User: Which surface does this minibinder cover on its target, a putative thioesterase domain-containing protein from Gammaproteobacteria?

Target: MEMPFIQVSTAAELEATIHQLIPLSVAMGVTVASFEDDLLTLEAPLAPNINHQMSAFGGSLSALSALAGWGMVQLQIGKMHIVGNTVVGRSEAVFLRPVLKHLICRCRLPNDFAVFQQKLLTRGKSSVLLTTEMVEDGEITMTTSSQFVVRNRHHEPAA

Starting binder: MSEEEERFRREIEKDARSILNDFANLNGGVSRVTVHFRPEDSPFEATVVIDVKSETLSMEIRKKQ

Predicted complex (target, then binder):
Amino acid sequence: MEMPFIQVSTAAELEATIHQLIPLSVAMGVTVASFEDDLLTLEAPLAPNINHQMSAFGGSLSALSALAGWGMVQLQIGKMHIVGNTVVGRSEAVFLRPVLKHLICRCRLPNDFAVFQQKLLTRGKSSVLLTTEMVEDGEITMTTSSQFVVRNRHHEPAA
Amino acid sequence: MSEEEERFRREIEKDARSILNDFANLNGGVSRVTVHFRPEDSPFEATVVIDVKSETLSMEIRKKQ
């Protein structure tokens, strides 16, 4: 199955797009809380994501984290006026503490993002490694490191 | 294996299958997910490699230290 080529420019557009494309995100109650200073924050309530042990499902934590990384890519390429297809390639996650409250996941723009942007513009395809952190009461509960592969719908080779 | 380790294994397997199902539903090309469970309040840790395409997982559980 292939992800569509899309363009989003704002947190509100990203949230609407996530809900339209990914029914799981609606069931989880995912919201895009903010996108400021190249820091993207996604949230979800605990109740629809709770397991029988009164903590969040690992699947919900992983899904929210993947959506945060995906959303960061989509917002950044949208600032470049690119209509793109973004997929998650490989992912690693470290679970440290249970999430017992509201789910909060943050993705910060990496230092090497400009290299990714240049390759996307010149080659029409590029990949980038993004990290996310989930935080509760000032403590990290989970981290991820995921590779995102992006293709530009309207790439034209440089002259 | 101790009852505590076996309970840890069952909990991790449940979480890992939840992760597999959610990535299958997110879909878009995810082929492999590596998850490290290192809960601070447990004497155990685990590494799970999830192959999303074949819907299989492998798990290694270790005592911390």
């Amino acid at each position: 199955m292939e992800m569509p080529f899309i363009q989003v420019s704002t947190a509100a557009e990203l949230e609407a797009t996530i809900h339209q494309l990914i029914p799981l995100s609606v069931a989880m109650g995912v919201t895009v809380a903010s996108f400021e200073d190249d820091l993207l924050t996604l949230e979800a309530p605990l109740a629809p994501n709770i397991n029988h042990q009164m903590s969040a499902f690992g699947g919900s934590l992983s899904a929210l984290s993947a959506l945060a990384g995906w959303g960061m890519v989509q917002l950044q390429i949208g600032k470049m006026h690119i209509v793109g297809n973004t997929v998650v390639g490989r992912s690693e996650a470290v679970f440290l503490r249970p999430v017992l409250k509201h789910l909060i996941c943050r993705c910060r723009l990496p230092n090497d993002f400009a290299v990714f942007q240049q390759k996307l513009l010149t080659r029409g395809k590029s990949s980038v490694l993004l990290t996310t952190e989930m935080v509760e009461d000032g403590e990290i509960t989970m981290t991820t490191s995921s590779q995102f592969v992006v293709r530009n719908r309207h790439h034209e080779p440089a002259a | 294996m101790s009852e505590e380790e076996e309970r840890f294994r069952r909990e991790i397997e449940k979480d890992a299958r939840s992760i597999l199902n959610d990535f299958a539903n997110l879909n878009g090309g995810v082929s492999r997910v590596t998850v490290h469970f290192r809960p601070e309040d447990s004497p155990f840790e685990a590494t799970v490699v999830i192959d999303v395409k074949s819907e299989t997982l492998s798990m290694e559980i270790r005592k911390k230290q």

Reply: It covers a helical face and the neighboring edge of a β-sheet. The binder's first helix lies along the target's Gly58 to Leu67, while its first strand pairs with the target's Ser91 to Phe95 through backbone hydrogen bonds. The structures and every effect on binding described here are computed predictions, not measurements.

User: What does F23I do in the binder's helix?

Reply: It is expected to hurt. Phe23 rests against the target's Ala66, and with isoleucine the binder cannot be placed reliably. The shorter, branched side chain may fill that space less well than a ring. The starting design remains the current lead.

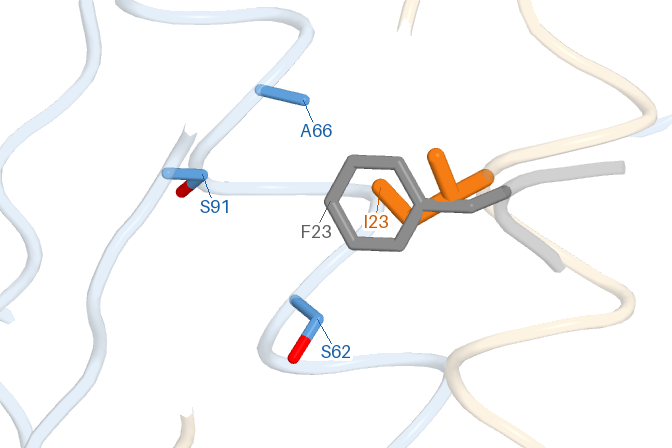
F23I beside the target's Ser62, Ala66 and Ser91, with the old side chain gray, the new one orange and target residues blue. Dashes in these pictures mark polar contacts in a single prediction; the description keeps to bonds found in a majority of the models.

User: And E11Q, earlier in that helix?

Reply: The prediction is essentially unchanged. Glu11 has no consistent partner, and glutamine only grazes the target's Gln53, so the charge seems to matter little. Glu11 stays.

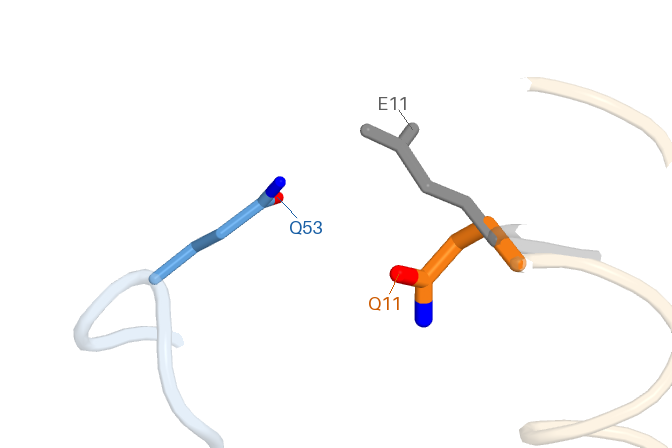
E11Q near the target's Gln53.

User: How does F37W fare in the binder's strand?

Reply: This step is predicted to boost binding. Both rings lie against the target's Phe95, but tryptophan offers a broader surface, which may cover it better. The binder's Asp15 also gains a hydrogen bond to the backbone of the target's Gly58. F37W enters the current lead.

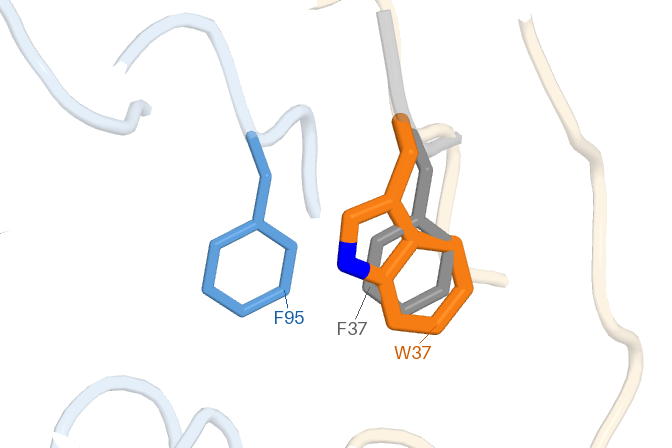
F37W with the target's Phe95.

User: What about S18V in the helix?

Reply: That is a predicted loss, so Ser18 stays. Its hydroxyl hydrogen-bonds to the backbone of the target's Gly59, which valine's side chain cannot do. No dependable bound arrangement emerges for the variant.

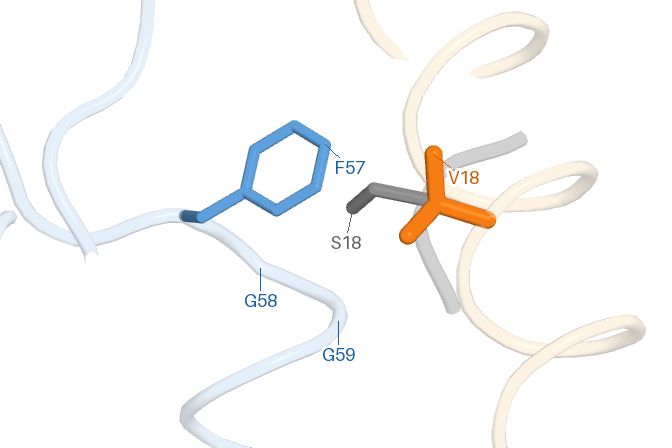
S18V beside the target's Phe57, Gly58 and Gly59.

User: And S18E at the same position?

Reply: It is expected to hurt as well and is set aside. The binder's placement is again uncertain. Glutamate is polar, but its length and charge probably make it a poor stand-in for a small hydroxyl so near the target's backbone.

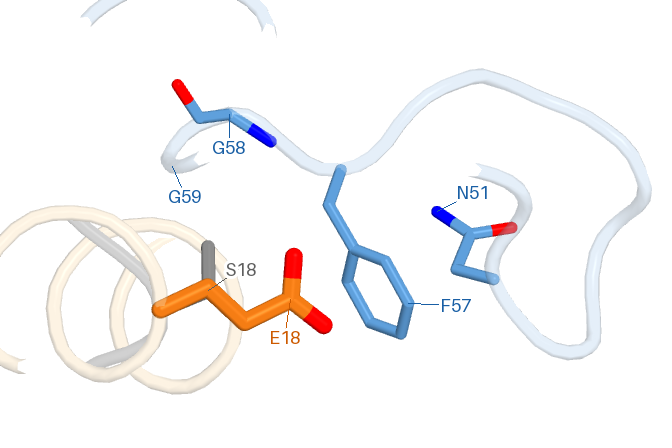
S18E, laid onto the earlier design's pose, near the target's Asn51, Phe57, Gly58 and Gly59.

User: What happens with D22N, a helical turn along?

Reply: It brings a predicted gain and joins the current lead. Asparagine keeps aspartate's contacts with the target's Leu24 and Gly59, while the backbone hydrogen bond moves from the target's Ser60 to Gly59. A neutral amide can both donate and accept hydrogen bonds, and may be easier to bury beside a leucine.

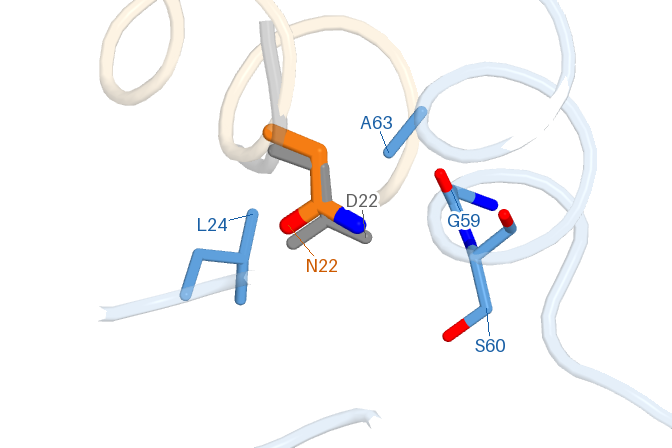
D22N among the target's Leu24, Gly59, Ser60 and Ala63.

User: How does S18L compare?

Reply: It is predicted to diminish binding. Leucine reaches the target's Phe57 but gives up the hydrogen bond to Gly59, and the binder's Asn22 loses touch with the target's Leu24. All the replacements tried here are larger than serine, suggesting that its compact hydroxyl is what fits. Ser18 is retained.

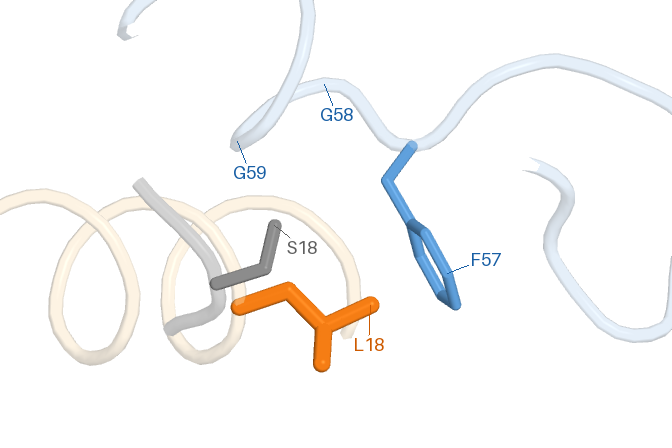
S18L next to the target's Phe57, Gly58 and Gly59.

User: What does H36W do in the strand?

Reply: The result is a predicted loss, so His36 stays. In the current lead, histidine hydrogen-bonds to the target's Glu92 and lies against both Glu92 and Val94. Tryptophan preserves the Val94 contact and the backbone pairing with the target's Ala93 and Phe95, but loses Glu92, the likely cost.

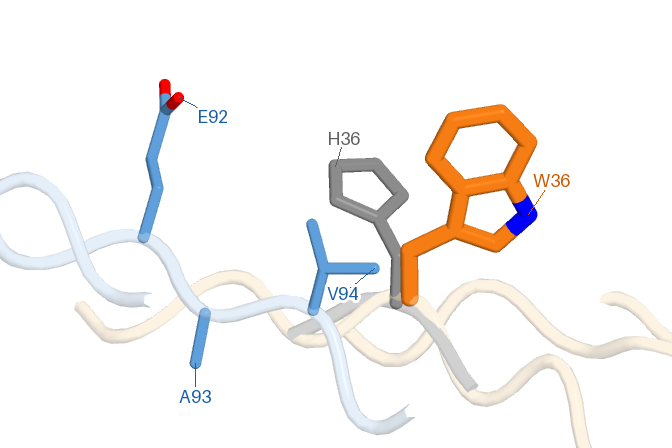
H36W across from the target's Glu92, Ala93 and Val94.

User: And K14Y in the helix?

Reply: No appreciable change is expected. Lys14 touches and hydrogen-bonds to the target's His52, whereas tyrosine leans on the target's Phe57. The exchange appears roughly even, and the current lead keeps lysine.

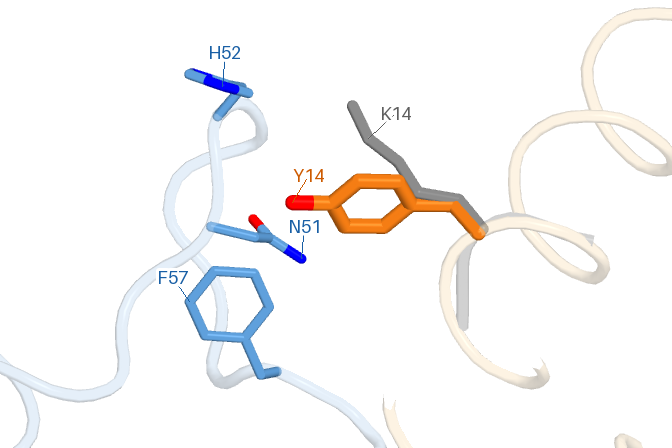
K14Y near the target's Asn51, His52 and Phe57.

User: What about H36K?

Reply: This substitution is expected to hurt and is dropped. Lysine might seem a natural partner for the target's Glu92, yet it engages neither Glu92 nor Val94, leaving only the backbone pairing. As with tryptophan, the loss suggests that histidine's small polar ring has the shape to contact both.

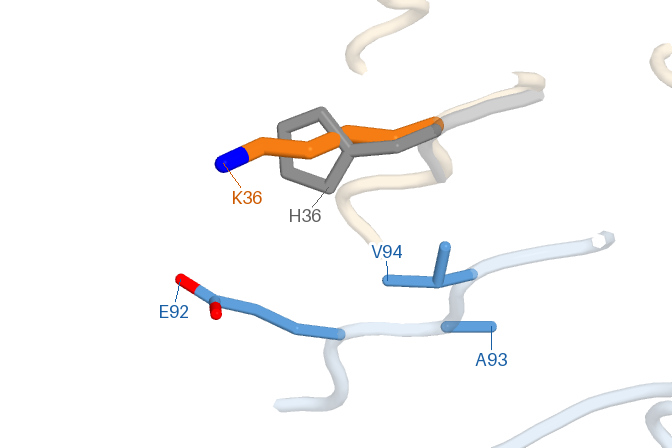
H36K opposite the target's Glu92, Ala93 and Val94.

User: How does I19E fare in the helix?

Reply: It is predicted to diminish binding sharply. Ile19 nestles among the target's Gly58, Gly59, Ser62 and Phe95, where helix meets sheet. Burying a charge there is probably costly, and the variant has no trustworthy docked position. Ile19 stays.

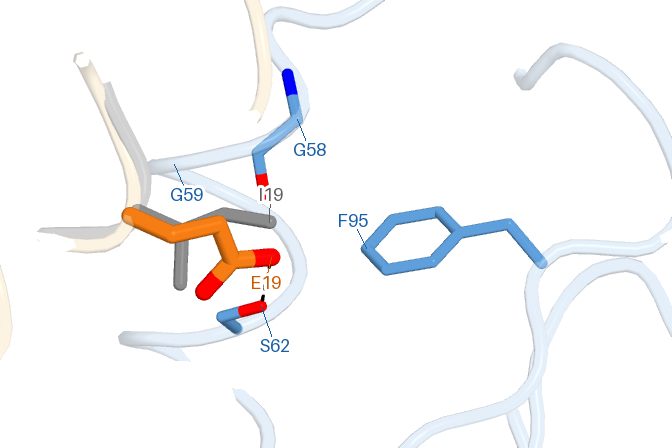
I19E amid the target's Gly58, Gly59, Ser62 and Phe95.

User: What does P39L do in the loop after the strand?

Reply: It gives a large predicted gain and is carried forward. Proline only skims the target's Phe95 and Leu96, while leucine settles against both and against Arg97, plausibly burying more nonpolar surface. Elsewhere, the binder's Asn27 picks up the target's Val87, and the binder's Phe23 loses a contact with the target's Ser62.

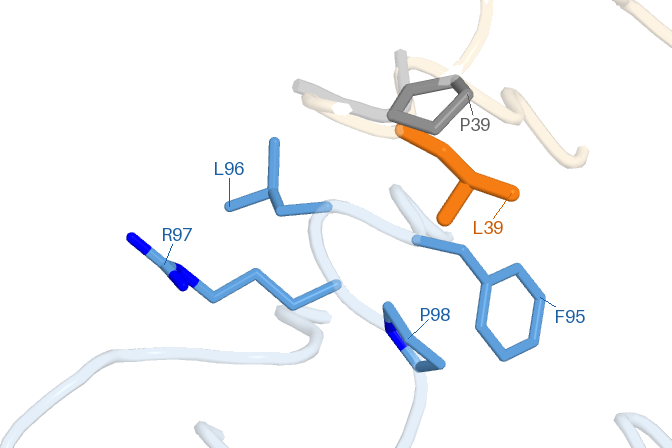
P39L alongside the target's Phe95, Leu96, Arg97 and Pro98.

User: And G29A, in the loop between helix and strand?

Reply: It comes out about even in the predictions, so Gly29 stays. A faint touch on the target's Val88 becomes a backbone hydrogen bond. The binder's Ile19, Phe23 and Asn25 add contacts with the target's Gly59, Ser62 and Leu24, respectively, while its Asn27 leaves the target's Val87. These contacts do not explain the lack of benefit.

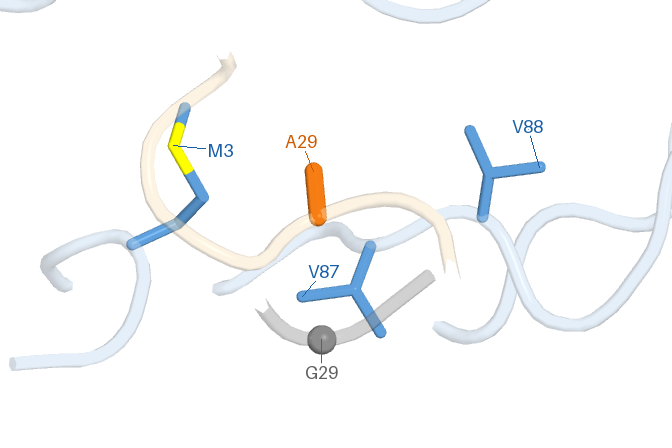
G29A near the target's Met3, Val87 and Val88, with the old binder laid onto the new pose.

User: What about I19M?

Reply: That is expected to hurt. Methionine still meets the target's Gly58 and Phe95 but loses Ser62, although the binder's Phe23 now reaches that serine. Taken with the glutamate result, this suggests the site needs isoleucine's compact, branched shape as well as nonpolar character. The current lead is unchanged.

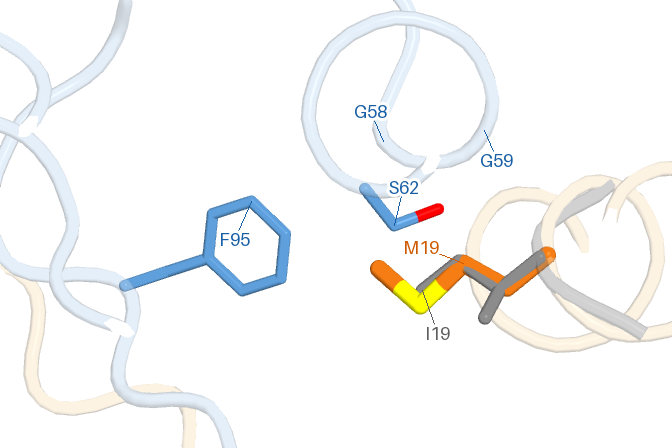
I19M among the target's Gly58, Gly59, Ser62 and Phe95.

User: What happens with L39A?

Reply: A large predicted loss follows, so Leu39 stays. Alanine, like proline, only brushes the target's Phe95 and Leu96. The binder's Asp15 and Asn27 also lose the target's Gly58 and Val87, though its Phe23 regains the target's Ser62. Leucine's advantage therefore seems to come from its bulk and reach, since merely replacing proline is not enough.

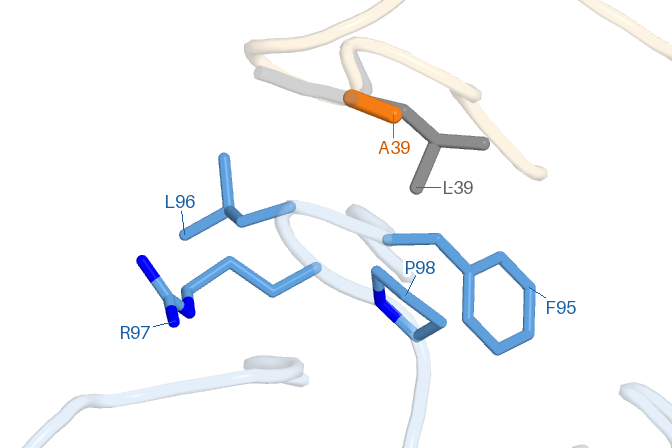
L39A beside the target's Phe95, Leu96, Arg97 and Pro98.

User: How does G28L fare in the loop after the helix?

Reply: It is expected to help and joins the current lead. Glycine scarcely meets the target's Met1, whereas leucine fits against the target's Ala66, Trp70 and Val88 and forms a backbone hydrogen bond with Val88. Filling this hydrophobic patch probably explains the gain. The binder's Ile19 and Phe23 also add the target's Gly59 and Ser62, its Leu26 trades the target's Ile22 for Leu24, and its Asn27 releases the target's Val87.

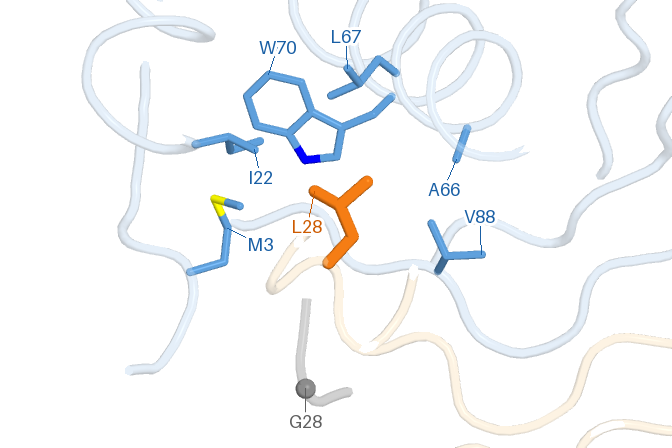
G28L with the target's Ala66, Leu67, Trp70 and Val88, the old binder laid onto the new pose.

User: And S31D, just before the strand?

Reply: The predicted effect is neutral, and Ser31 stays. Serine lightly touches the target's Val88 and Gly89, while aspartate forms a backbone hydrogen bond with Gly89. That bond does not use the new carboxylate, which may be why it adds no benefit.

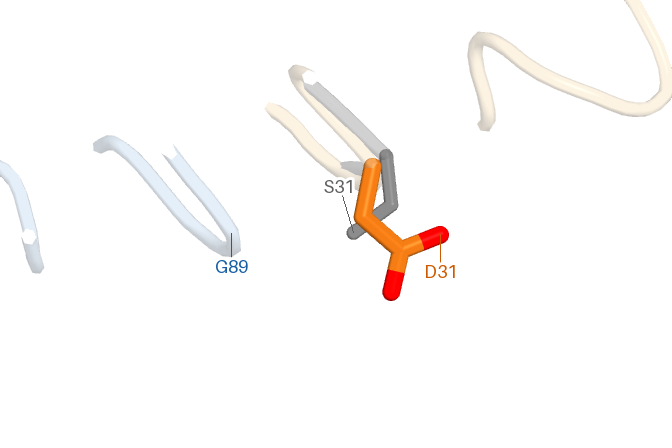
S31D by the target's Gly89.

User: What does N27G do, just after the helix?

Reply: Predicted binding holds about steady. Asn27 hydrogen-bonds to the backbone of the target's Met1, and glycine makes only glancing contact with Met1 and Met3. A bond to a probably mobile chain end may be worth little. Asn27 is kept.

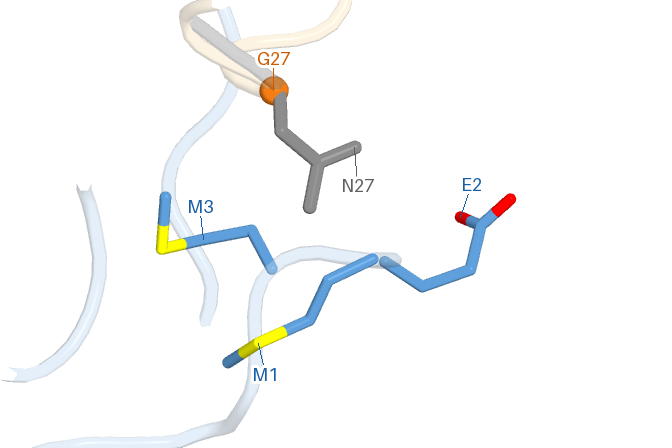
N27G near the target's Met1, Glu2 and Met3.

User: Which design comes out best overall?

Reply: The one carrying D22N/G28L/F37W/P39L, a large predicted gain over the start, with a confidently modelled interface.

Its sequence is: MSEEEERFRREIEKDARSILNNFANLNLGVSRVTVHWRLEDSPFEATVVIDVKSETLSMEIRKKQ

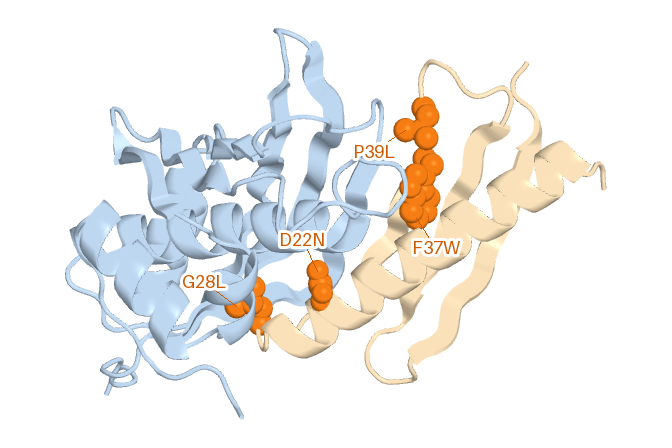
The whole final complex, with the target pale blue, the binder pale orange and side chains that differ from the start as orange spheres.

User: So what does this target want from a binder?

Reply: The predictions favor a strand paired with the target's sheet edge, with substantial hydrophobic side chains at either end. The binder's Leu28 fills the patch at the target's Ala66, Trp70 and Val88, while the binder's Trp37 and Leu39 cover the target's Phe95, with the leucine extending to Leu96 and Arg97. Along the binder's helix, they favor branched Ile19 and aromatic Phe23 for packing, with small Ser18 and neutral Asn22 hydrogen-bonding to the backbone of the target's Gly59. On the strand, the binder's His36 suits the target's Glu92 and Val94.

In the binder, the predictions argue against larger residues at 18, a charge or a flexible methionine at 19, isoleucine at 23, tryptophan or lysine at 36, and short side chains at 39. Positions 11, 14, 27, 29 and 31 tolerate the substitutions tried, and an added backbone hydrogen bond alone is not enough for a predicted gain.